# Nanobody mutations against an NlpC/P60 domain

The site on this NlpC/P60 domain-containing protein from Gammaproteobacteria posed a mixed chemical problem. Its helices and loops placed leucines and prolines beside histidines, a glutamine and charged side chains, so a binder had to cover nonpolar surface while accommodating the polar groups around it. All structures and effects described here came from computation, not from experiment.

Target sequence: MNTVPKHTQEHILALARRCLLTPFRHQGRQIGIGLDCAGVAFYILDQLGLPYTDLTGYPRTPYKGMLKAAMDAQPSLRPVATPEPGDILLMRITRAPQHVAIYSGLIDGHPHIIHSYSTVEKVVEHVIDADWRARIIQAYRITP

Starting nanobody: EVQLVESGGGLVQAGGSLRLSCVASGINISKNFMAWYRQPPGNERDWVATIAKKFIDYADSVKGRFTVSRDNAKNTLYLQMNSLEPEDTATYYCWDNQNNIWGQGTLVTVSS

Predicted complex (target, then binder):
Amino acid sequence: MNTVPKHTQEHILALARRCLLTPFRHQGRQIGIGLDCAGVAFYILDQLGLPYTDLTGYPRTPYKGMLKAAMDAQPSLRPVATPEPGDILLMRITRAPQHVAIYSGLIDGHPHIIHSYSTVEKVVEHVIDADWRARIIQAYRITP
Amino acid sequence: EVQLVESGGGLVQAGGSLRLSCVASGINISKNFMAWYRQPPGNERDWVATIAKKFIDYADSVKGRFTVSRDNAKNTLYLQMNSLEPEDTATYYCWDNQNNIWGQGTLVTVSS
Repeated sequence: MNTVPKHTQEHILALARRCLLTPFRHQGRQIGIGLDCAGVAFYILDQLGLPYTDLTGYPRTPYKGMLKAAMDAQPSLRPVATPEPGDILLMRITRAPQHVAIYSGLIDGHPHIIHSYSTVEKVVEHVIDADWRARIIQAYRITP
Repeated sequence: EVQLVESGGGLVQAGGSLRLSCVASGINISKNFMAWYRQPPGNERDWVATIAKKFIDYADSVKGRFTVSRDNAKNTLYLQMNSLEPEDTATYYCWDNQNNIWGQGTLVTVSS
């Protein structure tokens, strides 16, 4: 019932990959110029014409629970138990949920994410190693 | 009630053209994430084309020959099919992602 059609997942990932190498910018919403972690997700939703509530005015380090509450309130996102390619992953950076990434599926048998991460200062795609896997709190499926 | 109705199918010779229409009622489809699928006789539904707010894509087998579009004033999705081949023979369905609804389909037969 909650399975995303295979081609819908491919469209989401194609849009996520358009974001690769965009510089990180806090509250950035412009592909090629600057995106933050939420900016990648909202770019995908905007391109597909799916409704979303953009987040503005948030601090660089969102207070505890702020990002999760915002993700839970999104009209086009539904929480799911098992991540599938194209899902948005809510992640903790320290002790609280402060980051999101796109699950891009298996590449050479290894799970990967696409995200705008301030430490690397751009949108990148890389493997989910044990450290990154431990940060995953909740997966959200993009659906109307 | 919410409904998608395809039309425009028929018999056409290879190399010919057809335009399929998908008229929506009960919903507004402007900017919706929608797609065309086709089901060849005895086979599974295959994806043909997608149109969304700022995204269009095509299956490799139809790129350059088919064009998806919509007319918001008529609340209608179109599939323009040019240079038709016998392998394009199928029942064509439109699909609306937002409401997860399908049309009943329109049959396209391409003869040699």

Residues were numbered sequentially along each chain, without an antibody numbering scheme. At the start, the nanobody's Phe33, Trp47, Thr50 and Phe55 gathered around target His11, while its Lys53 and Lys54 formed salt bridges with target Asp46. Each mutant was made from, and compared with, the best design so far.

## F55V

F55V, in CDR2, was predicted to weaken binding greatly. Phe55 had rested against target His11, Leu15 and Leu48, whereas the valine mutant could not be placed with confidence. A short, branched side chain probably could not span that patch as the ring had. Phe55 was retained.

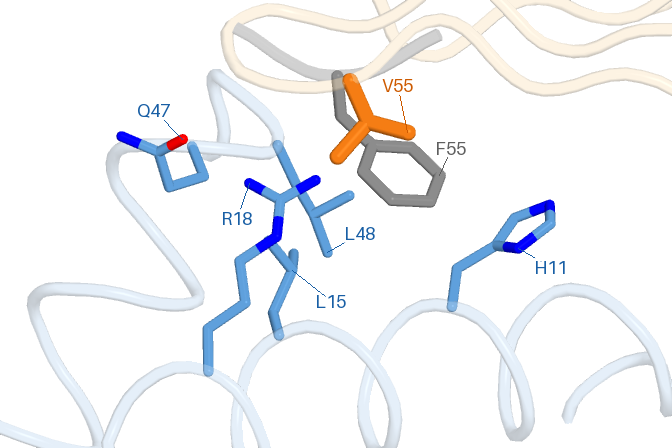
F55V laid onto the earlier pose near target His11, Leu15 and Leu48, with the old side chain gray, the new one orange and target residues blue. The close-ups each come from a single predicted structure, whose polar contacts are dashed; the discussion ignores those that don't recur across predictions.

## N97Y

N97Y, in CDR3, was predicted to strengthen binding. Asn97 had contacted only target Pro144. Tyrosine kept that contact, reached Thr8 and hydrogen-bonded to the backbone of Ile142, while the nanobody's Gln98 settled against target Leu50. The larger side chain appeared to bridge the target's first helix and its C-terminal end. This mutant became the best design so far.

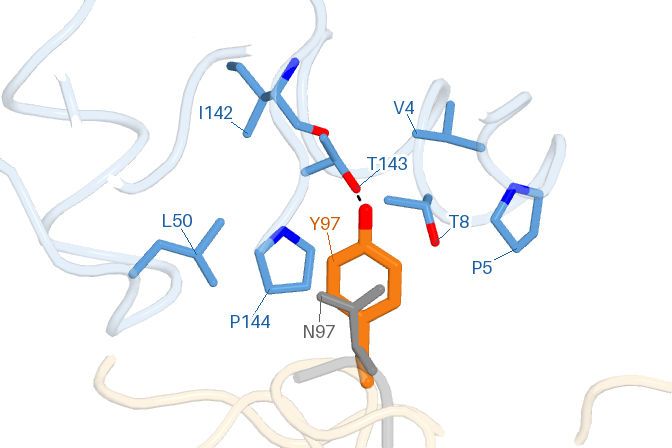
N97Y beside target Thr8, Ile142 and Pro144.

## F33L and K54Q

With F33L in CDR1 and K54Q in CDR2, predicted binding was much weaker. Leu33 still met target His11 and Leu48 but no longer reached Thr8. Gln54 stayed against target Gln47 but, being neutral, gave up the salt bridge to Asp46. The pose shifted, and the nanobody's Ala52 left target Leu48. Either mutation could have contributed, and the pair was set aside.

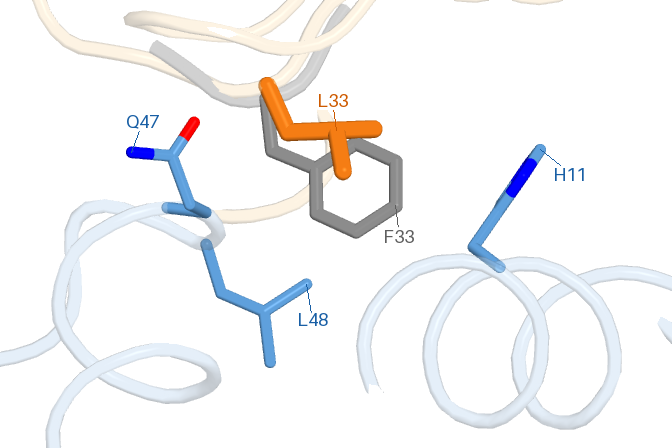
F33L near target His11, Gln47 and Leu48, with the old binder laid onto the new pose.

## K54Q and Y97L

K54Q combined with Y97L came out far behind in the prediction, and no reliable pose emerged. The mutations removed the charge that had paired with target Asp46 and the ring that had lain against Thr8 and Pro144. Their effects could not be separated, and neither was kept.

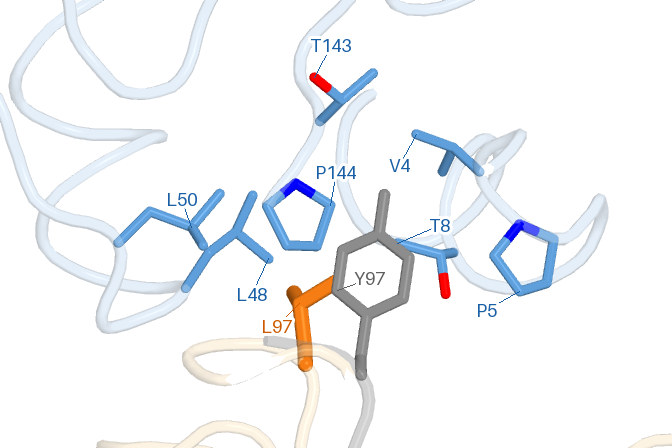
Y97L near target Thr8, Leu48 and Pro144.

## F33L, K54Q and N99H

F33L and K54Q, joined by N99H in CDR3, were predicted to boost binding. As before, Leu33 lost target Thr8 and Gln54 lost the salt bridge. In this shifted pose, however, the nanobody's Tyr37 and Trp95 gained hydrogen bonds to target His11 and His7, respectively, while its Trp47 left both histidines.

Only N99H distinguished this mutant from the earlier F33L and K54Q pair, yet neither asparagine nor histidine at 99 contacted the target consistently. Its effect was presumably indirect, perhaps through the shape of CDR3. All three mutations were carried forward.

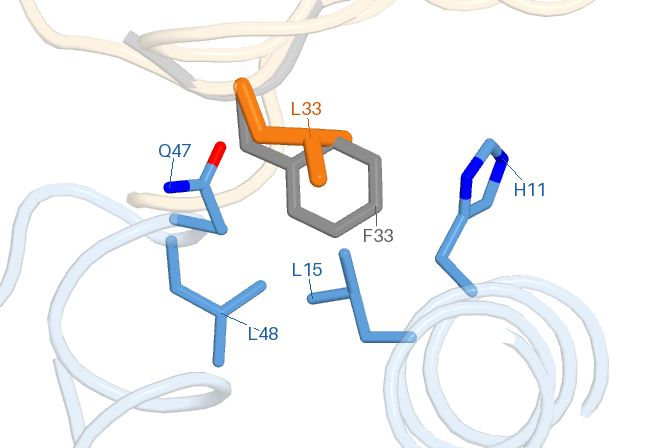
F33L near target His11, Leu15 and Leu48, with the old binder laid onto the new pose.

## Y97F and N100T

The CDR3 mutations Y97F and N100T were predicted to diminish binding sharply. Phe97 kept target Thr8, Leu48 and Pro144 and exchanged Leu50 for Ile12. Asn100 had hydrogen-bonded to target His7, but Thr100 merely grazed Thr8. The hydrogen bonds from the nanobody's Thr50 and Trp95 to the histidines also disappeared. These polar losses may have mattered, though neither mutation was isolated. Both were dropped.

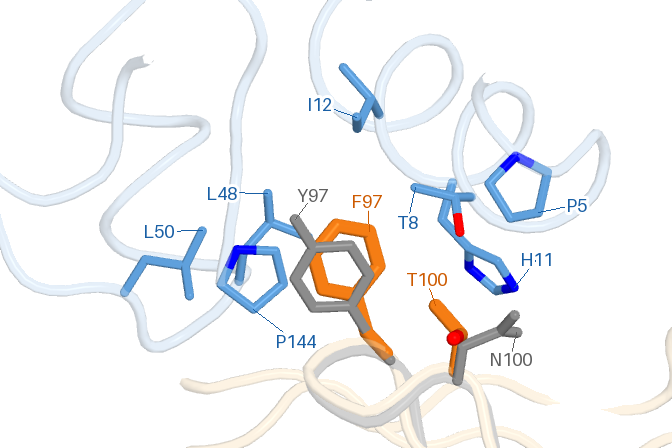
Y97F and N100T near target Thr8, Ile12, Leu48 and Pro144.

## K31E

K31E, a charge reversal in CDR1, made the nanobody less likely to bind, by the model. Lys31 had only brushed target Leu48 and Gly49, and Glu31 brushed Gly49 alone. Such marginal contacts did not explain the decline, and the mutant was not adopted.

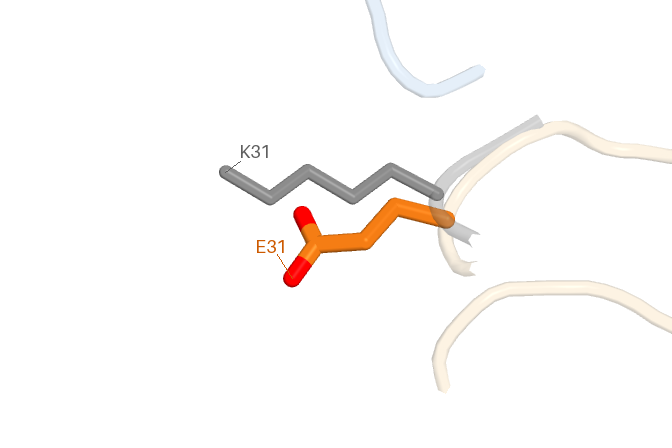
K31E, with no target residue close enough to be drawn.

## D57Q

Predicted binding was weaker after D57Q, in CDR2. The mutation removed a negative charge and lengthened the side chain, but neither residue had a persistent partner on the target, so the contacts offered no explanation. Asp57 stayed.

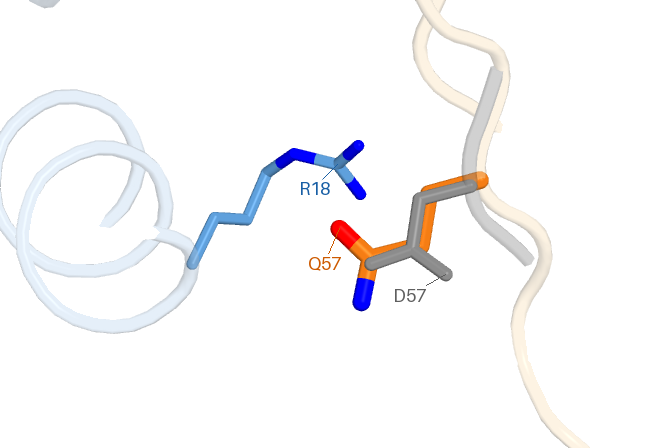
D57Q with target Arg18.

## A52S and N100H

A52S in CDR2 and N100H in CDR3 together fell far behind in the prediction. Ala52 had hardly touched target Gln47, whereas the Ser52 hydroxyl hydrogen-bonded to His11. His100 lay against target Pro144 and lacked the bond that Asn100 had made to His7. As the pose moved, the nanobody's Tyr37, Thr50 and Trp95 also lost their hydrogen bonds to the histidines. The new bond apparently did not compensate, and both mutations were discarded.

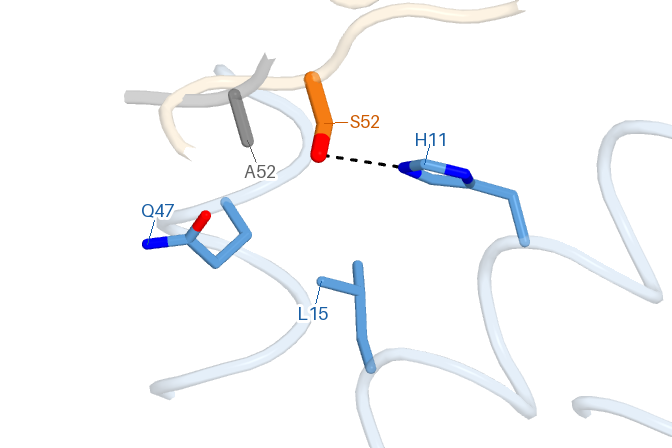
A52S near target His11, Leu15 and Gln47.

## Y97L

Y97L alone was predicted to weaken binding. Leucine preserved the contacts with target Leu48, Leu50 and Pro144 but lost Thr8. The pose shifted, returning the nanobody's Trp47 to the histidines while breaking the hydrogen bonds of Tyr37 and Trp95. Leucine seemed to cover the site less completely in this arrangement, and Tyr97 remained.

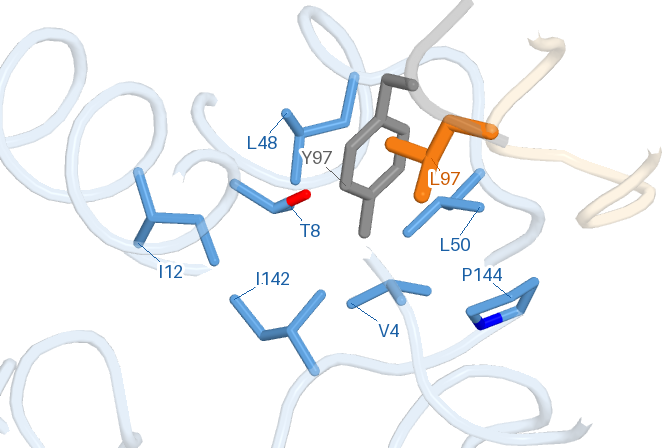
Y97L among target Thr8, Leu48, Leu50 and Pro144.

## K31E and Y97L

K31E and Y97L together came out ahead in the prediction, although each had lost ground alone. Glu31 still only skimmed target Leu48 and Gly49, but Leu97 now held Thr8 along with Leu48 and Pro144, giving up Leu50. In the shifted pose, the nanobody's Leu33 traded its packing for a backbone-to-backbone hydrogen bond with target Leu48. Its Trp47 returned to both histidines, and its Asp57 hydrogen-bonded to His11 while Tyr37 ceased to.

The gain belonged to the combination and probably reflected how the whole nanobody sat, since Glu31 had no clear direct role. This mutant became the best design so far.

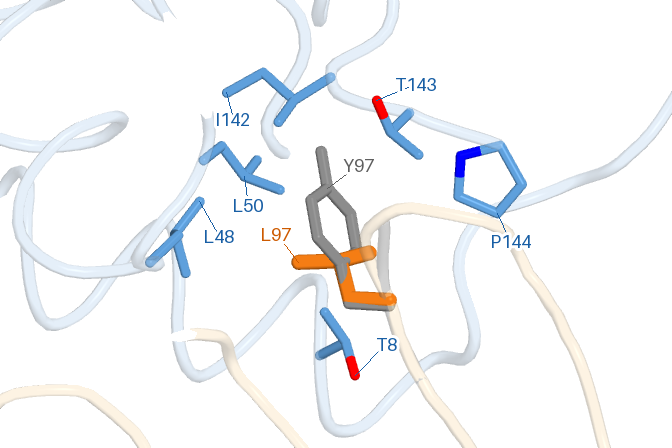
Y97L near target Thr8, Leu48 and Pro144, with the old binder laid onto the new pose.

## D57E

D57E was predicted to diminish binding severely. Asp57 had been packed against and hydrogen-bonded to target His11, but the glutamate mutant had no dependable pose. Because the charge was conserved, the extra methylene probably misplaced the carboxylate. Aspartate was retained.

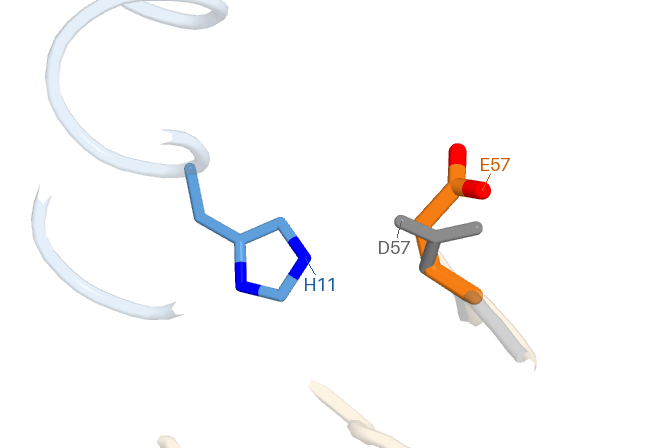
D57E laid onto the earlier pose beside target His11.

## L97A

With L97A, predicted binding was far weaker, and the model found no convincing placement. Leu97 had linked target Thr8, Leu48 and Pro144, a span that a lone methyl group was unlikely to fill. Leucine stayed.

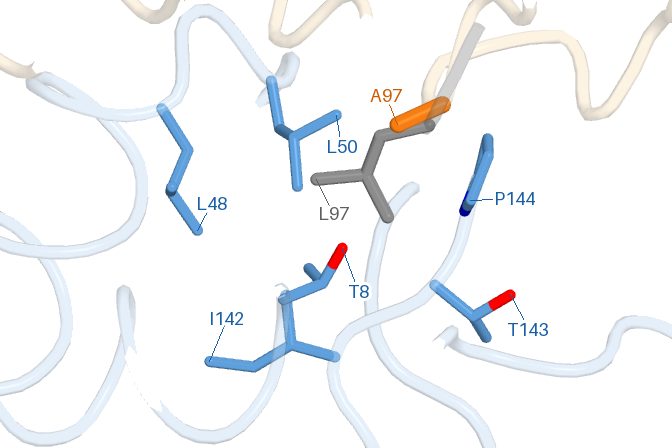
L97A near target Thr8, Leu48 and Pro144.

## W95V and L97T

W95V and L97T, both in CDR3, left the nanobody much less likely to bind, by the model, and its pose was uncertain. Trp95 had covered target Pro5 and Thr8, next to the patch held by Leu97. Shrinking both side chains presumably removed too much nonpolar surface, although their shares were unknown. Neither mutation was kept.

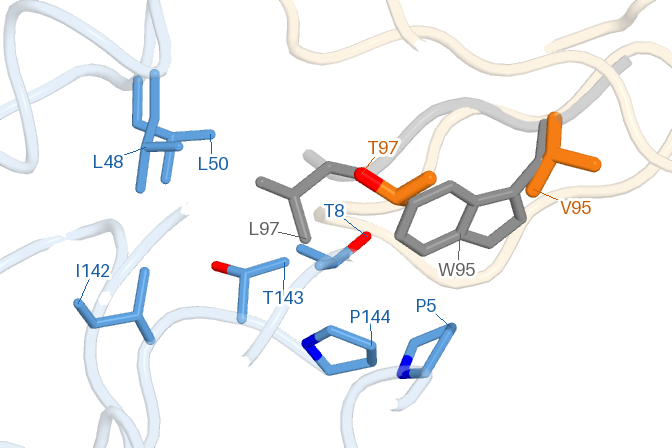
W95V and L97T laid onto the earlier pose near target Pro5, Thr8, Leu48 and Pro144.

## D57L

D57L came out far behind in the prediction, with no trustworthy pose. Leucine branches at the same point as aspartate, but its side chain could not form the hydrogen bond that Asp57 had made to target His11. Taken with the glutamate mutant, this suggested that the position needed both a polar group and a short reach. Asp57 was kept.

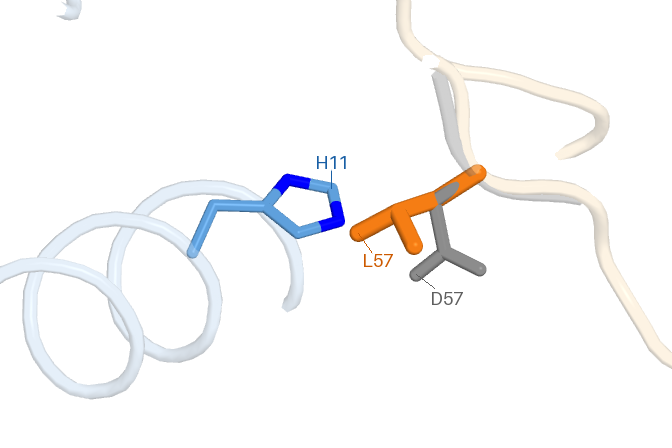
D57L laid onto the earlier pose beside target His11.

## The resulting design

The overall best design carried K31E, F33L, K54Q, N97L and N99H relative to the start. Its interface was modelled with confidence, and its predicted binding was far stronger than that of the starting nanobody.

Final nanobody: EVQLVESGGGLVQAGGSLRLSCVASGINISENLMAWYRQPPGNERDWVATIAKQFIDYADSVKGRFTVSRDNAKNTLYLQMNSLEPEDTATYYCWDLQHNIWGQGTLVTVSS

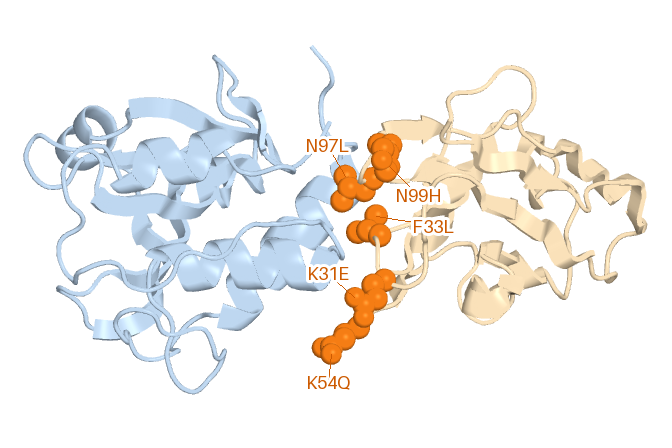
The final complex, with the target pale blue, the nanobody pale orange and side chains that differ from the start as orange spheres.

## What the target wanted

At the target's first helix, the predictions favored a large aromatic side chain at nanobody position 55, over His11 and Leu15, and a short acidic one at 57, hydrogen-bonded to His11. The nanobody's Trp47 and Thr50 completed that contact. In CDR3, they favored a bulky, largely nonpolar residue at 97 reaching target Thr8 and Pro144, either tyrosine or, alongside Glu31, leucine, with Trp95 covering target Pro5. At the polar edge, the nanobody's Lys53 kept its salt bridge to target Asp46, while a neutral residue sufficed at 54 in the company of Leu33 and His99.

The predictions disfavored valine at 55, alanine at 97, shrinking 95 and 97 together, and replacing Asp57 with glutamine, glutamate or leucine. They also cautioned against judging mutations only one at a time, because positions 31 and 99, with little or no target contact, changed how other mutations fared.